Tuning a minibinder against bacterial 5-hydroxyisourate hydrolase

The binder covers a patch of beta strands and adjoining loops on bacterial 5-hydroxyisourate hydrolase, where hydrophobic side chains lie among polar groups and exposed backbone. It has 64 residues, forming a short strand and three helices. All structures here are computed, and every outcome is a prediction from a modelled interface, not a measurement.

Target sequence: MSQAQSRGPDCASRTRAGGSAATERHLAGGRLTTHVLDTANGMPARGLRLTLSFLTDVGSAPLKTLLTNGDGRCDAPLLEGDDLRPGWYEIAFDVGSYYAGLGRTEEDGFLGIVPVRFQVTNWQAHYHVPLLVAPFGYSTYRGS

Starting binder: SYQSVASPEVRRDLENILRRLERAARHGAPEPERRFVEMIMNFFGVDDVESAIAELRAVIAALQ

Predicted complex (target, then binder):
């Protein structure tokens, strides 16, 4: 049960759910989100392909492939609730195809797939993993 | 904490963005500059330009 719901709106008075866990869609939990800013053009990176994977000792297990929307975000959290479990994840950002689609000739294809690996240890927390990207470099951090 | 590939290009781009936000805070921003400022505010999840300036300064400082 209850990890400290820090009080999100989730109902501290509940004794739980006598019902089946399978029927409850209100389980408290965190989420995983991302945001991509194209710093060279000063705008969100719209239409940038990314692949989210869960990493295991035998390799990576792809979970989703998405395109960023007009705000440089995904339309929904990459993971939320029960789908966010502890472990190592990778978001692989296809920066190379993004800039090629914009016709940038100075890129020469320097950046291709930018993998960002990170660990989720508290499945009830929000993990925001943005990417700041230019044709020849990038930066990431754990945002809020 | 931050991860990055060292890139003077990214730092330069962020410093240019910072200057545009600072100008907007002092003088306002008609279109299309207002839309640009709003996009940066949305990127950082903040609802005013001064907060966006603070976030961007923190990111730039971490690129050392």
């Amino acid at each position: 049960m209850s990890q400290a719901q820090s009080r999100g709106p989730d109902c501290a008075s509940r004794t739980r759910a006598g019902g089946s866990a399978a029927t409850e869609r209100h389980l408290a939990g965190g989420r995983l989100t991302t945001h991509v800013l194209d710093t060279a053009n000063g705008m969100p990176a719209r239409g940038l392909r990314l692949t989210l994977s869960f990493l295991t000792d035998v390799g990576s297990a792809p979970l989703k492939t998405l395109l960023t929307n007009g705000d440089g975000r995904c339309d929904a959290p990459l993971l939320e609730g029960d789908d966010l479990r502890p472990g190592w994840y990778e978001i692989a950002f296809d920066v190379g195809s993004y800039y090629a689609g914009l016709g940038r000739t100075e890129e020469d294809g320097f950046l291709g797939i930018v993998p960002v690996r990170f660990q989720v240890t508290n499945w009830q927390a929000h993990y925001h993993v943005p990417l700041l990207v230019a044709p020849f470099g990038y930066s990431t951090y754990r945002g809020s | 904490s931050y991860q990055s590939v060292a890139s003077p290009e990214v730092r330069r781009d962020l410093e240019n963005i910072l200057r545009r936000l600072e100008r907007a805070a002092r003088h306002g921003a008609p279109e299309p500059e207002r839309r640009f400022v709003e996009m940066i505010m949305n990127f950082f999840g903040v609802d005013d330009v001064e907060s966006a300036i603070a976030e961007l300064r923190a990111v730039i400082a971490a690129l050392q």

At the start, the binder's strand lies beside target Y138, helix 1 runs past target F136 and T39, helix 2 covers target H35 and L37, and helix 3 reaches target Y141. Edits are always in the binder, and each variant is compared with the running best.

What does L14N+F36M+F43A do? It is predicted to be very damaging, and the variant cannot be placed reliably. In helix 2, F43 originally rests on target H35, V36, L37, P130 and L132, and F36 on target G42, while L14 in helix 1 meets target T39 and L132. Removing so much hydrophobic surface plausibly undermines the fit.

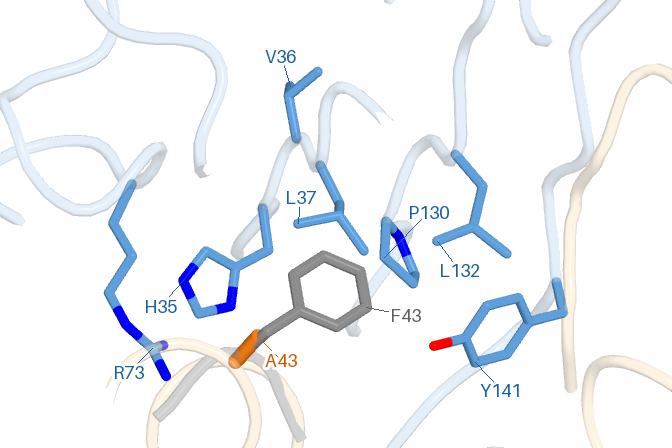
F43A laid onto the earlier pose near target H35, L37 and L132, with the old side chain gray, the new one orange and target residues blue. Only one of the repeated predictions is pictured each time, with dashes for its possible hydrogen bonds; the text goes by what most predictions agree on, which may be fewer bonds.

How does Y2E+E9F+F44N fare? The calculation strongly disfavors it, again without a dependable pose. Phenylalanine cannot supply the side-chain hydrogen bond from E9, in helix 1, to the backbone of target F136. Y2 and F44 have little target contact to lose, though F44 may support the binder's fold.

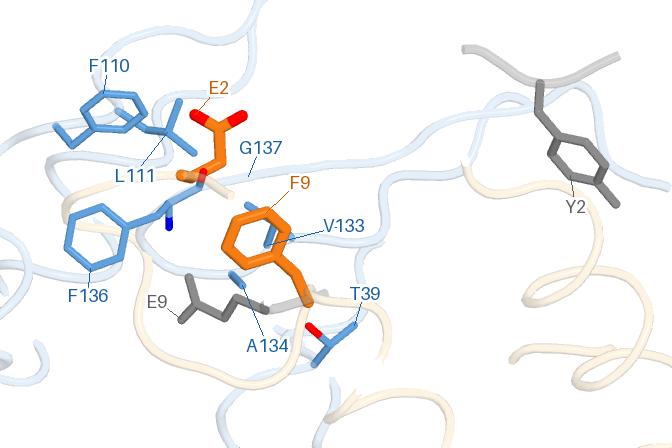
E9F and Y2E laid onto the earlier pose, with target A134, F136 and G137.

What about Q3S+V5Y, in the strand? The pair is predicted to be tolerated, with no real change, and is not kept. Serine gives up Q3's faint contacts with target V116, R117 and T140. Tyrosine only grazes target Y138, where valine packs, so its bulk seems to go unused.

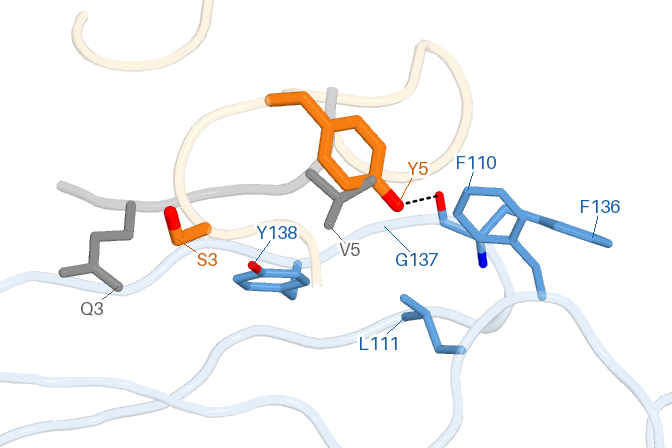
Q3S and V5Y with target F110 and Y138, the old binder laid onto the new pose.

What follows from S1G+S4T+D13S? The modelled interface improves greatly, making this the running best. T4, a methyl group larger than serine, settles against target S139, and G1 brushes target T140 to R142. In helix 1, S13 keeps aspartate's hydrogen bond to target T39 but not the one to target A40. Closer strand packing or shedding a charge at the interface could explain the gain.

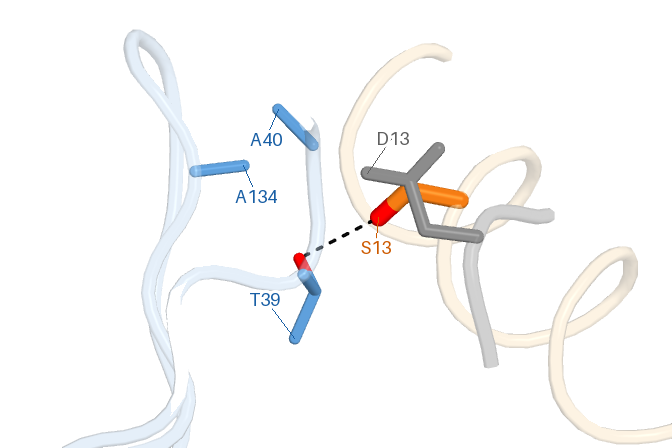
D13S beside target T39, A40 and A134.

Where does E9H+F36Y+F43Y land? Far behind in the prediction. H9 loses glutamate's bond to target F136. Y36 gains one to the backbone of target G42, but Y43 lets go of target P130 and L132. The pose shifts, and binder Q3 loses its backbone pairing with target T140. An added hydroxyl may suit the hydrophobic site at position 43 poorly.

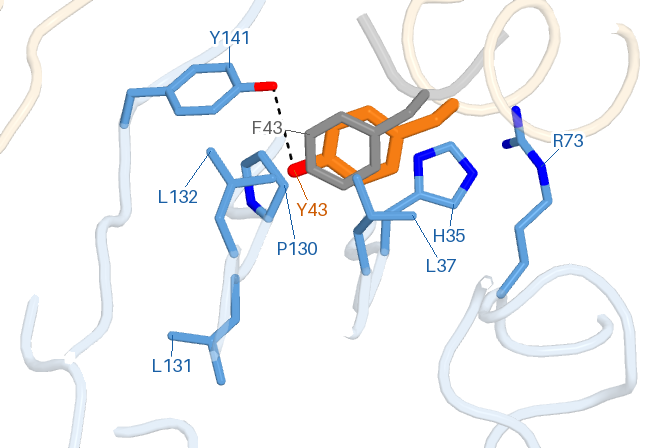
F43Y among target H35, L37, P130 and L132.

What is the effect of V10T+L63A? The variant is predicted to bind much more tightly and becomes the running best. In helix 1, threonine keeps valine's branched shape and adds a hydrogen bond to the backbone of target G137, while leaving target A134. Binder T4 also gains a bond to target S139, though S13 loses its bond to target T39. Position 63 in helix 3 has no lasting target contact, so V10T is the likelier cause, although it is not tested alone.

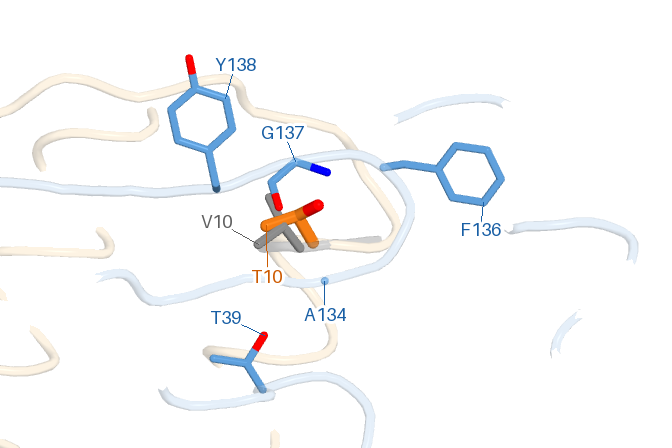
V10T near target A134, G137 and Y138.

How does T4Y+M39Y compare? The modelled interface deteriorates sharply. Y4 forfeits threonine's bond to target S139. In helix 2, Y39 bonds to target H35 and D71 but abandons methionine's packing on target L37 and M43. The new polar contacts apparently do not repay these losses.

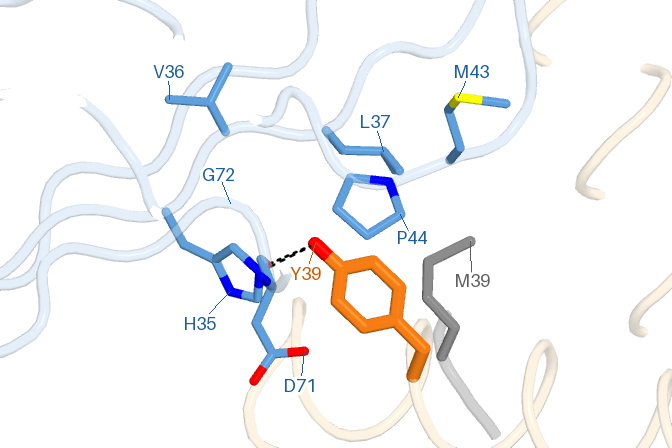
M39Y with target H35, L37, M43 and D71.

What happens with L14Y+F36I+F44L? Much weaker binding is predicted. Y14 keeps leucine's contact with target T39 and adds target L132 and bonds to target S139. Position 36 moves from target G42 to M43, position 44 stays marginal, and binder I40 leaves target L37. Disturbed packing around helix 2 may outweigh the added bonds.

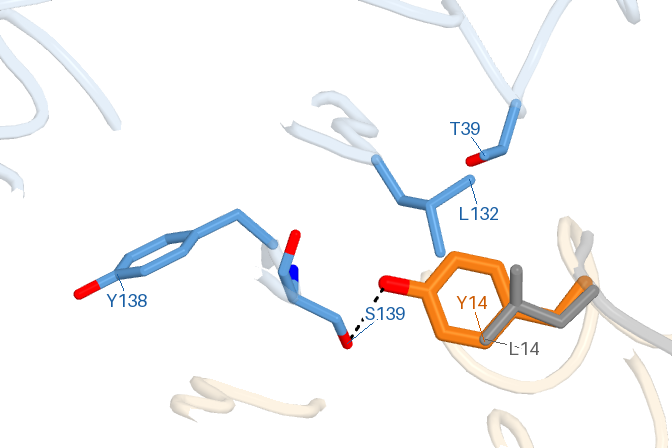
L14Y near target T39, L132 and S139.

And Q3S+T4S+S13N? It is heavily disfavored by the calculation. S3 retains backbone pairing with target T140 but lacks glutamine's bond to the backbone of target R117, probably for want of reach. S4 touches target S139 without threonine's bond, while N13 still rests on target T39. A loosened strand is a reasonable explanation.

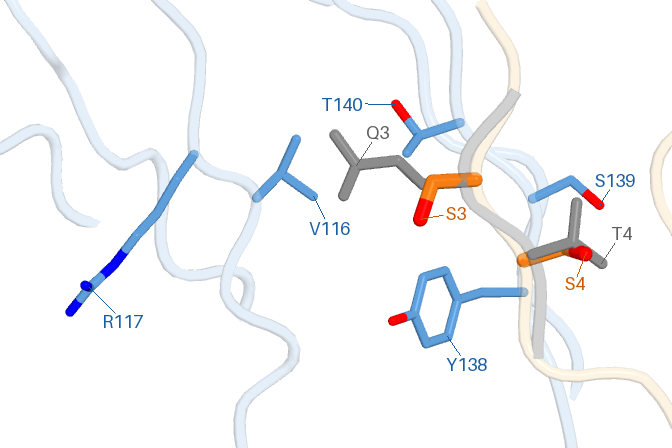
Q3S and T4S alongside target R117, S139 and T140.

What does I17V+N42D+F43V bring? It comes out far behind in the prediction. V17 in helix 1 still meets target T39, and D42 in helix 2 trades hydrogen bonds with target R73 for a salt bridge. V43 loses target V36, L37 and P130, suggesting that a charge pair cannot replace the ring's broad coverage.

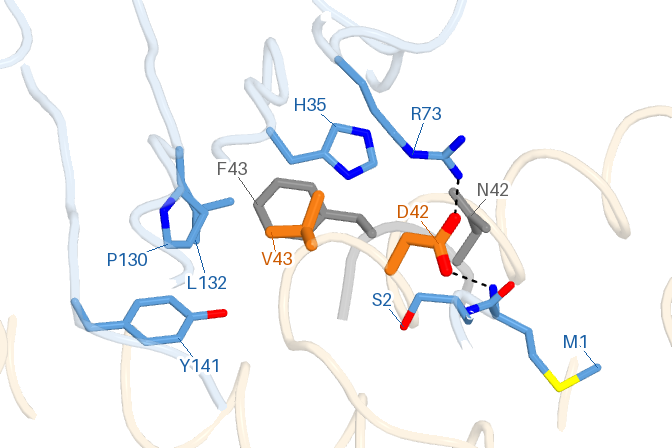
F43V and N42D with target H35, R73 and L132.

How is F36L+F43I judged? The pair is predicted to be highly damaging. I43 keeps most of phenylalanine's partners but misses target V36, and L36 only skims target G42. Binder Q3 also loses its bond to target R117. Hydrophobicity alone may not substitute for flat aromatic shape.

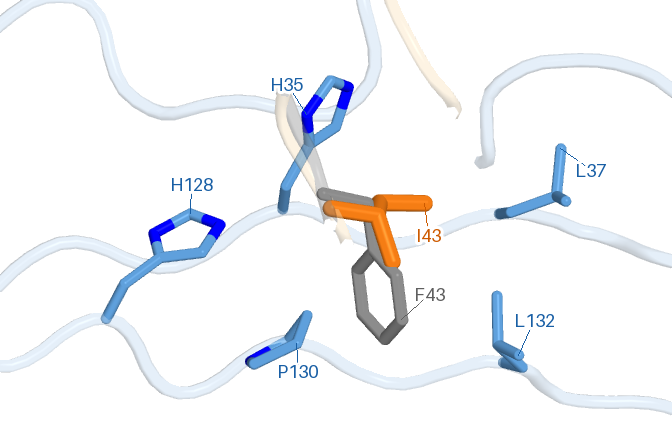
F43I near target H35, L37 and P130, the old binder laid onto the new pose.

What comes of F43V+F44M? The modelled interface deteriorates greatly. V43 falls short of target V36, P130 and L132, while M44, like F44, makes only glancing contacts. Binder N42 loses its bonds to target R73. The flexible methionine does not appear to make up for its smaller neighbor.

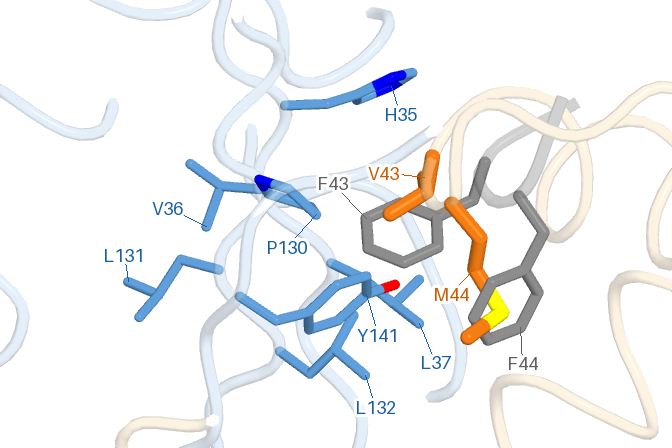
F43V and F44M with target H35, P130, L132 and Y141.

What about F43M+F44V at the same positions? The calculation strongly disfavors it. No trustworthy pose emerges, so new contacts cannot explain the result. Losing both rings might affect the binder's own packing as well as the interface.

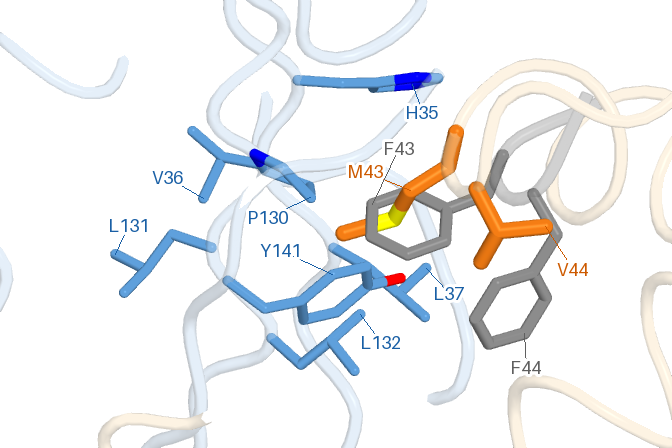
F43M and F44V with target L37, L132 and Y141.

How does V5L+T10F+E50Q turn out? It is predicted to be advantageous and becomes the running best. F10 exchanges threonine's hydrogen bond for packing across target L132, V133, A134, G137, Y138 and S139. L5 keeps its backbone pairing with target Y138 and reaches target F110, while position 50 in helix 3 stays off the interface. The larger hydrophobic side chains probably fill available space.

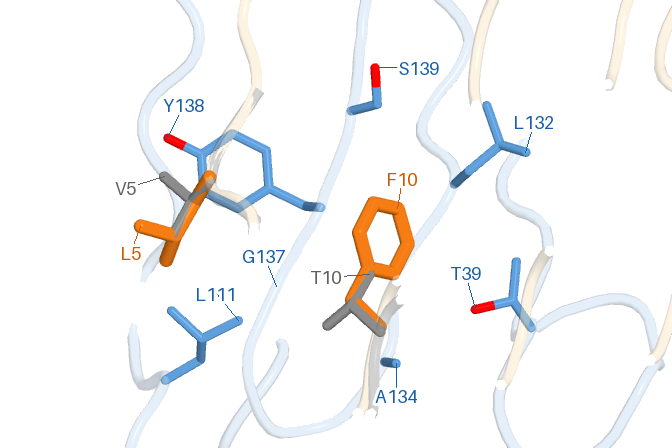
T10F and V5L against target L132, A134 and Y138.

What does G1Q+T4V+L5Q change? The prediction is about level, so the running best stays. Q1 is as peripheral as glycine, and Q5 preserves leucine's contacts, including the backbone pairing. V4 loses the bond to target S139, which suggests that bond is dispensable here.

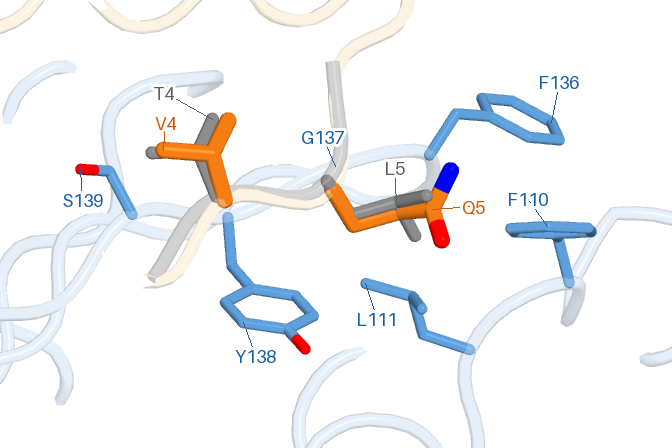
L5Q and T4V beside target F110, Y138 and S139.

Where does F43D+V59I stand? It is predicted to bind more weakly. D43 forms a salt bridge with target R73 and bonds to target H35 and H128, but leaves target V36, L37 and L132. I59 in helix 3 keeps target L132 and adds target Y141. These gains seem to compensate only partly for the missing ring.

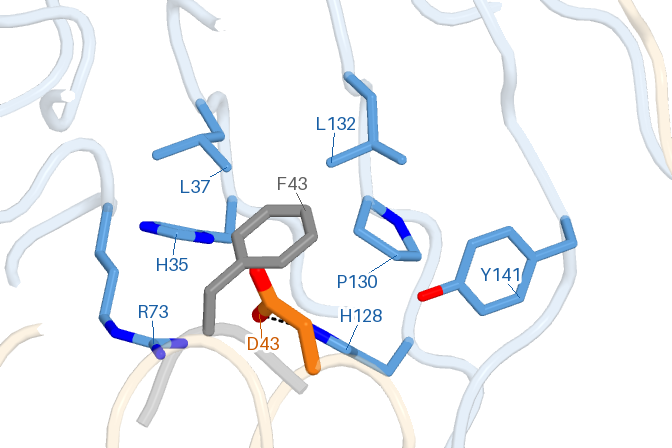
F43D among target H35, R73, H128 and P130.

What results from Y2W+T4K+I40M? The variant comes out behind in the prediction. W2 still packs against target Y141, and M40 against target L37. K4 loses threonine's bond to target S139, and binder M39 leaves target M43. Since the variant carrying V4 tolerates losing that bond, the contacts give no clear explanation.

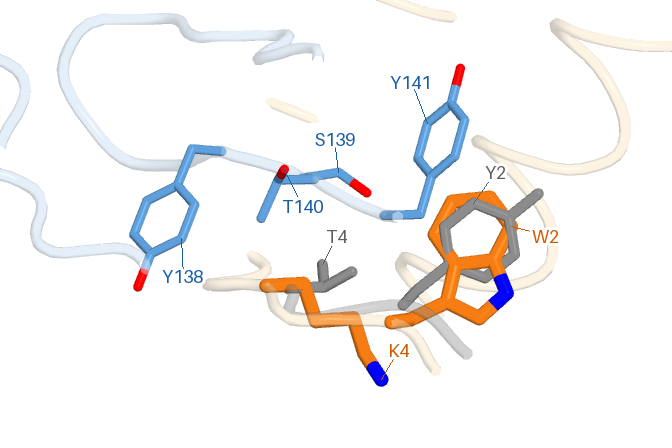
Y2W and T4K near target S139, T140 and Y141.

The best design overall carries S1G+S4T+V5L+V10F+D13S+E50Q+L63A. It has a confidently modelled interface and is predicted to bind much more tightly than the start.

Final binder: GYQTLASPEFRRSLENILRRLERAARHGAPEPERRFVEMIMNFFGVDDVQSAIAELRAVIAAAQ

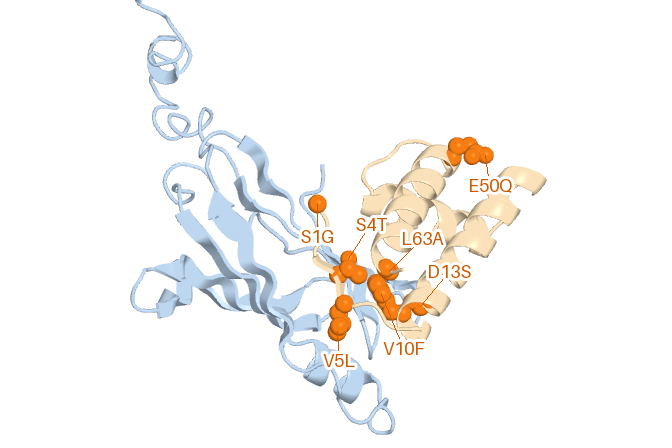
The final complex, with the target pale blue, the binder pale orange and side chains that differ from the start as orange spheres.

What does this target want from a binder? The predictions favor two broadly packed rings: binder F43 over target H35, V36, L37, P130 and L132, and binder F10 over target L132 to A134 and G137 to S139. Binder F36, M39 and I40 extend the hydrophobic cover around target L37 and G42 to P44. They also favor a strand paired with target Y138 and T140, with binder Q3 reaching target R117 and some freedom at positions 4 and 5. Polar side chains complete the site: binder S7 and E9 at target F136, a small neutral S13 at target T39, and N42 at target R73.

The predictions argue against trading hydrophobic packing for extra hydrogen bonds or salt bridges, and especially against replacing F43. Every variant that replaces it falls behind, whether with an aliphatic, hydroxyl-bearing or charged side chain, although each also carries other edits.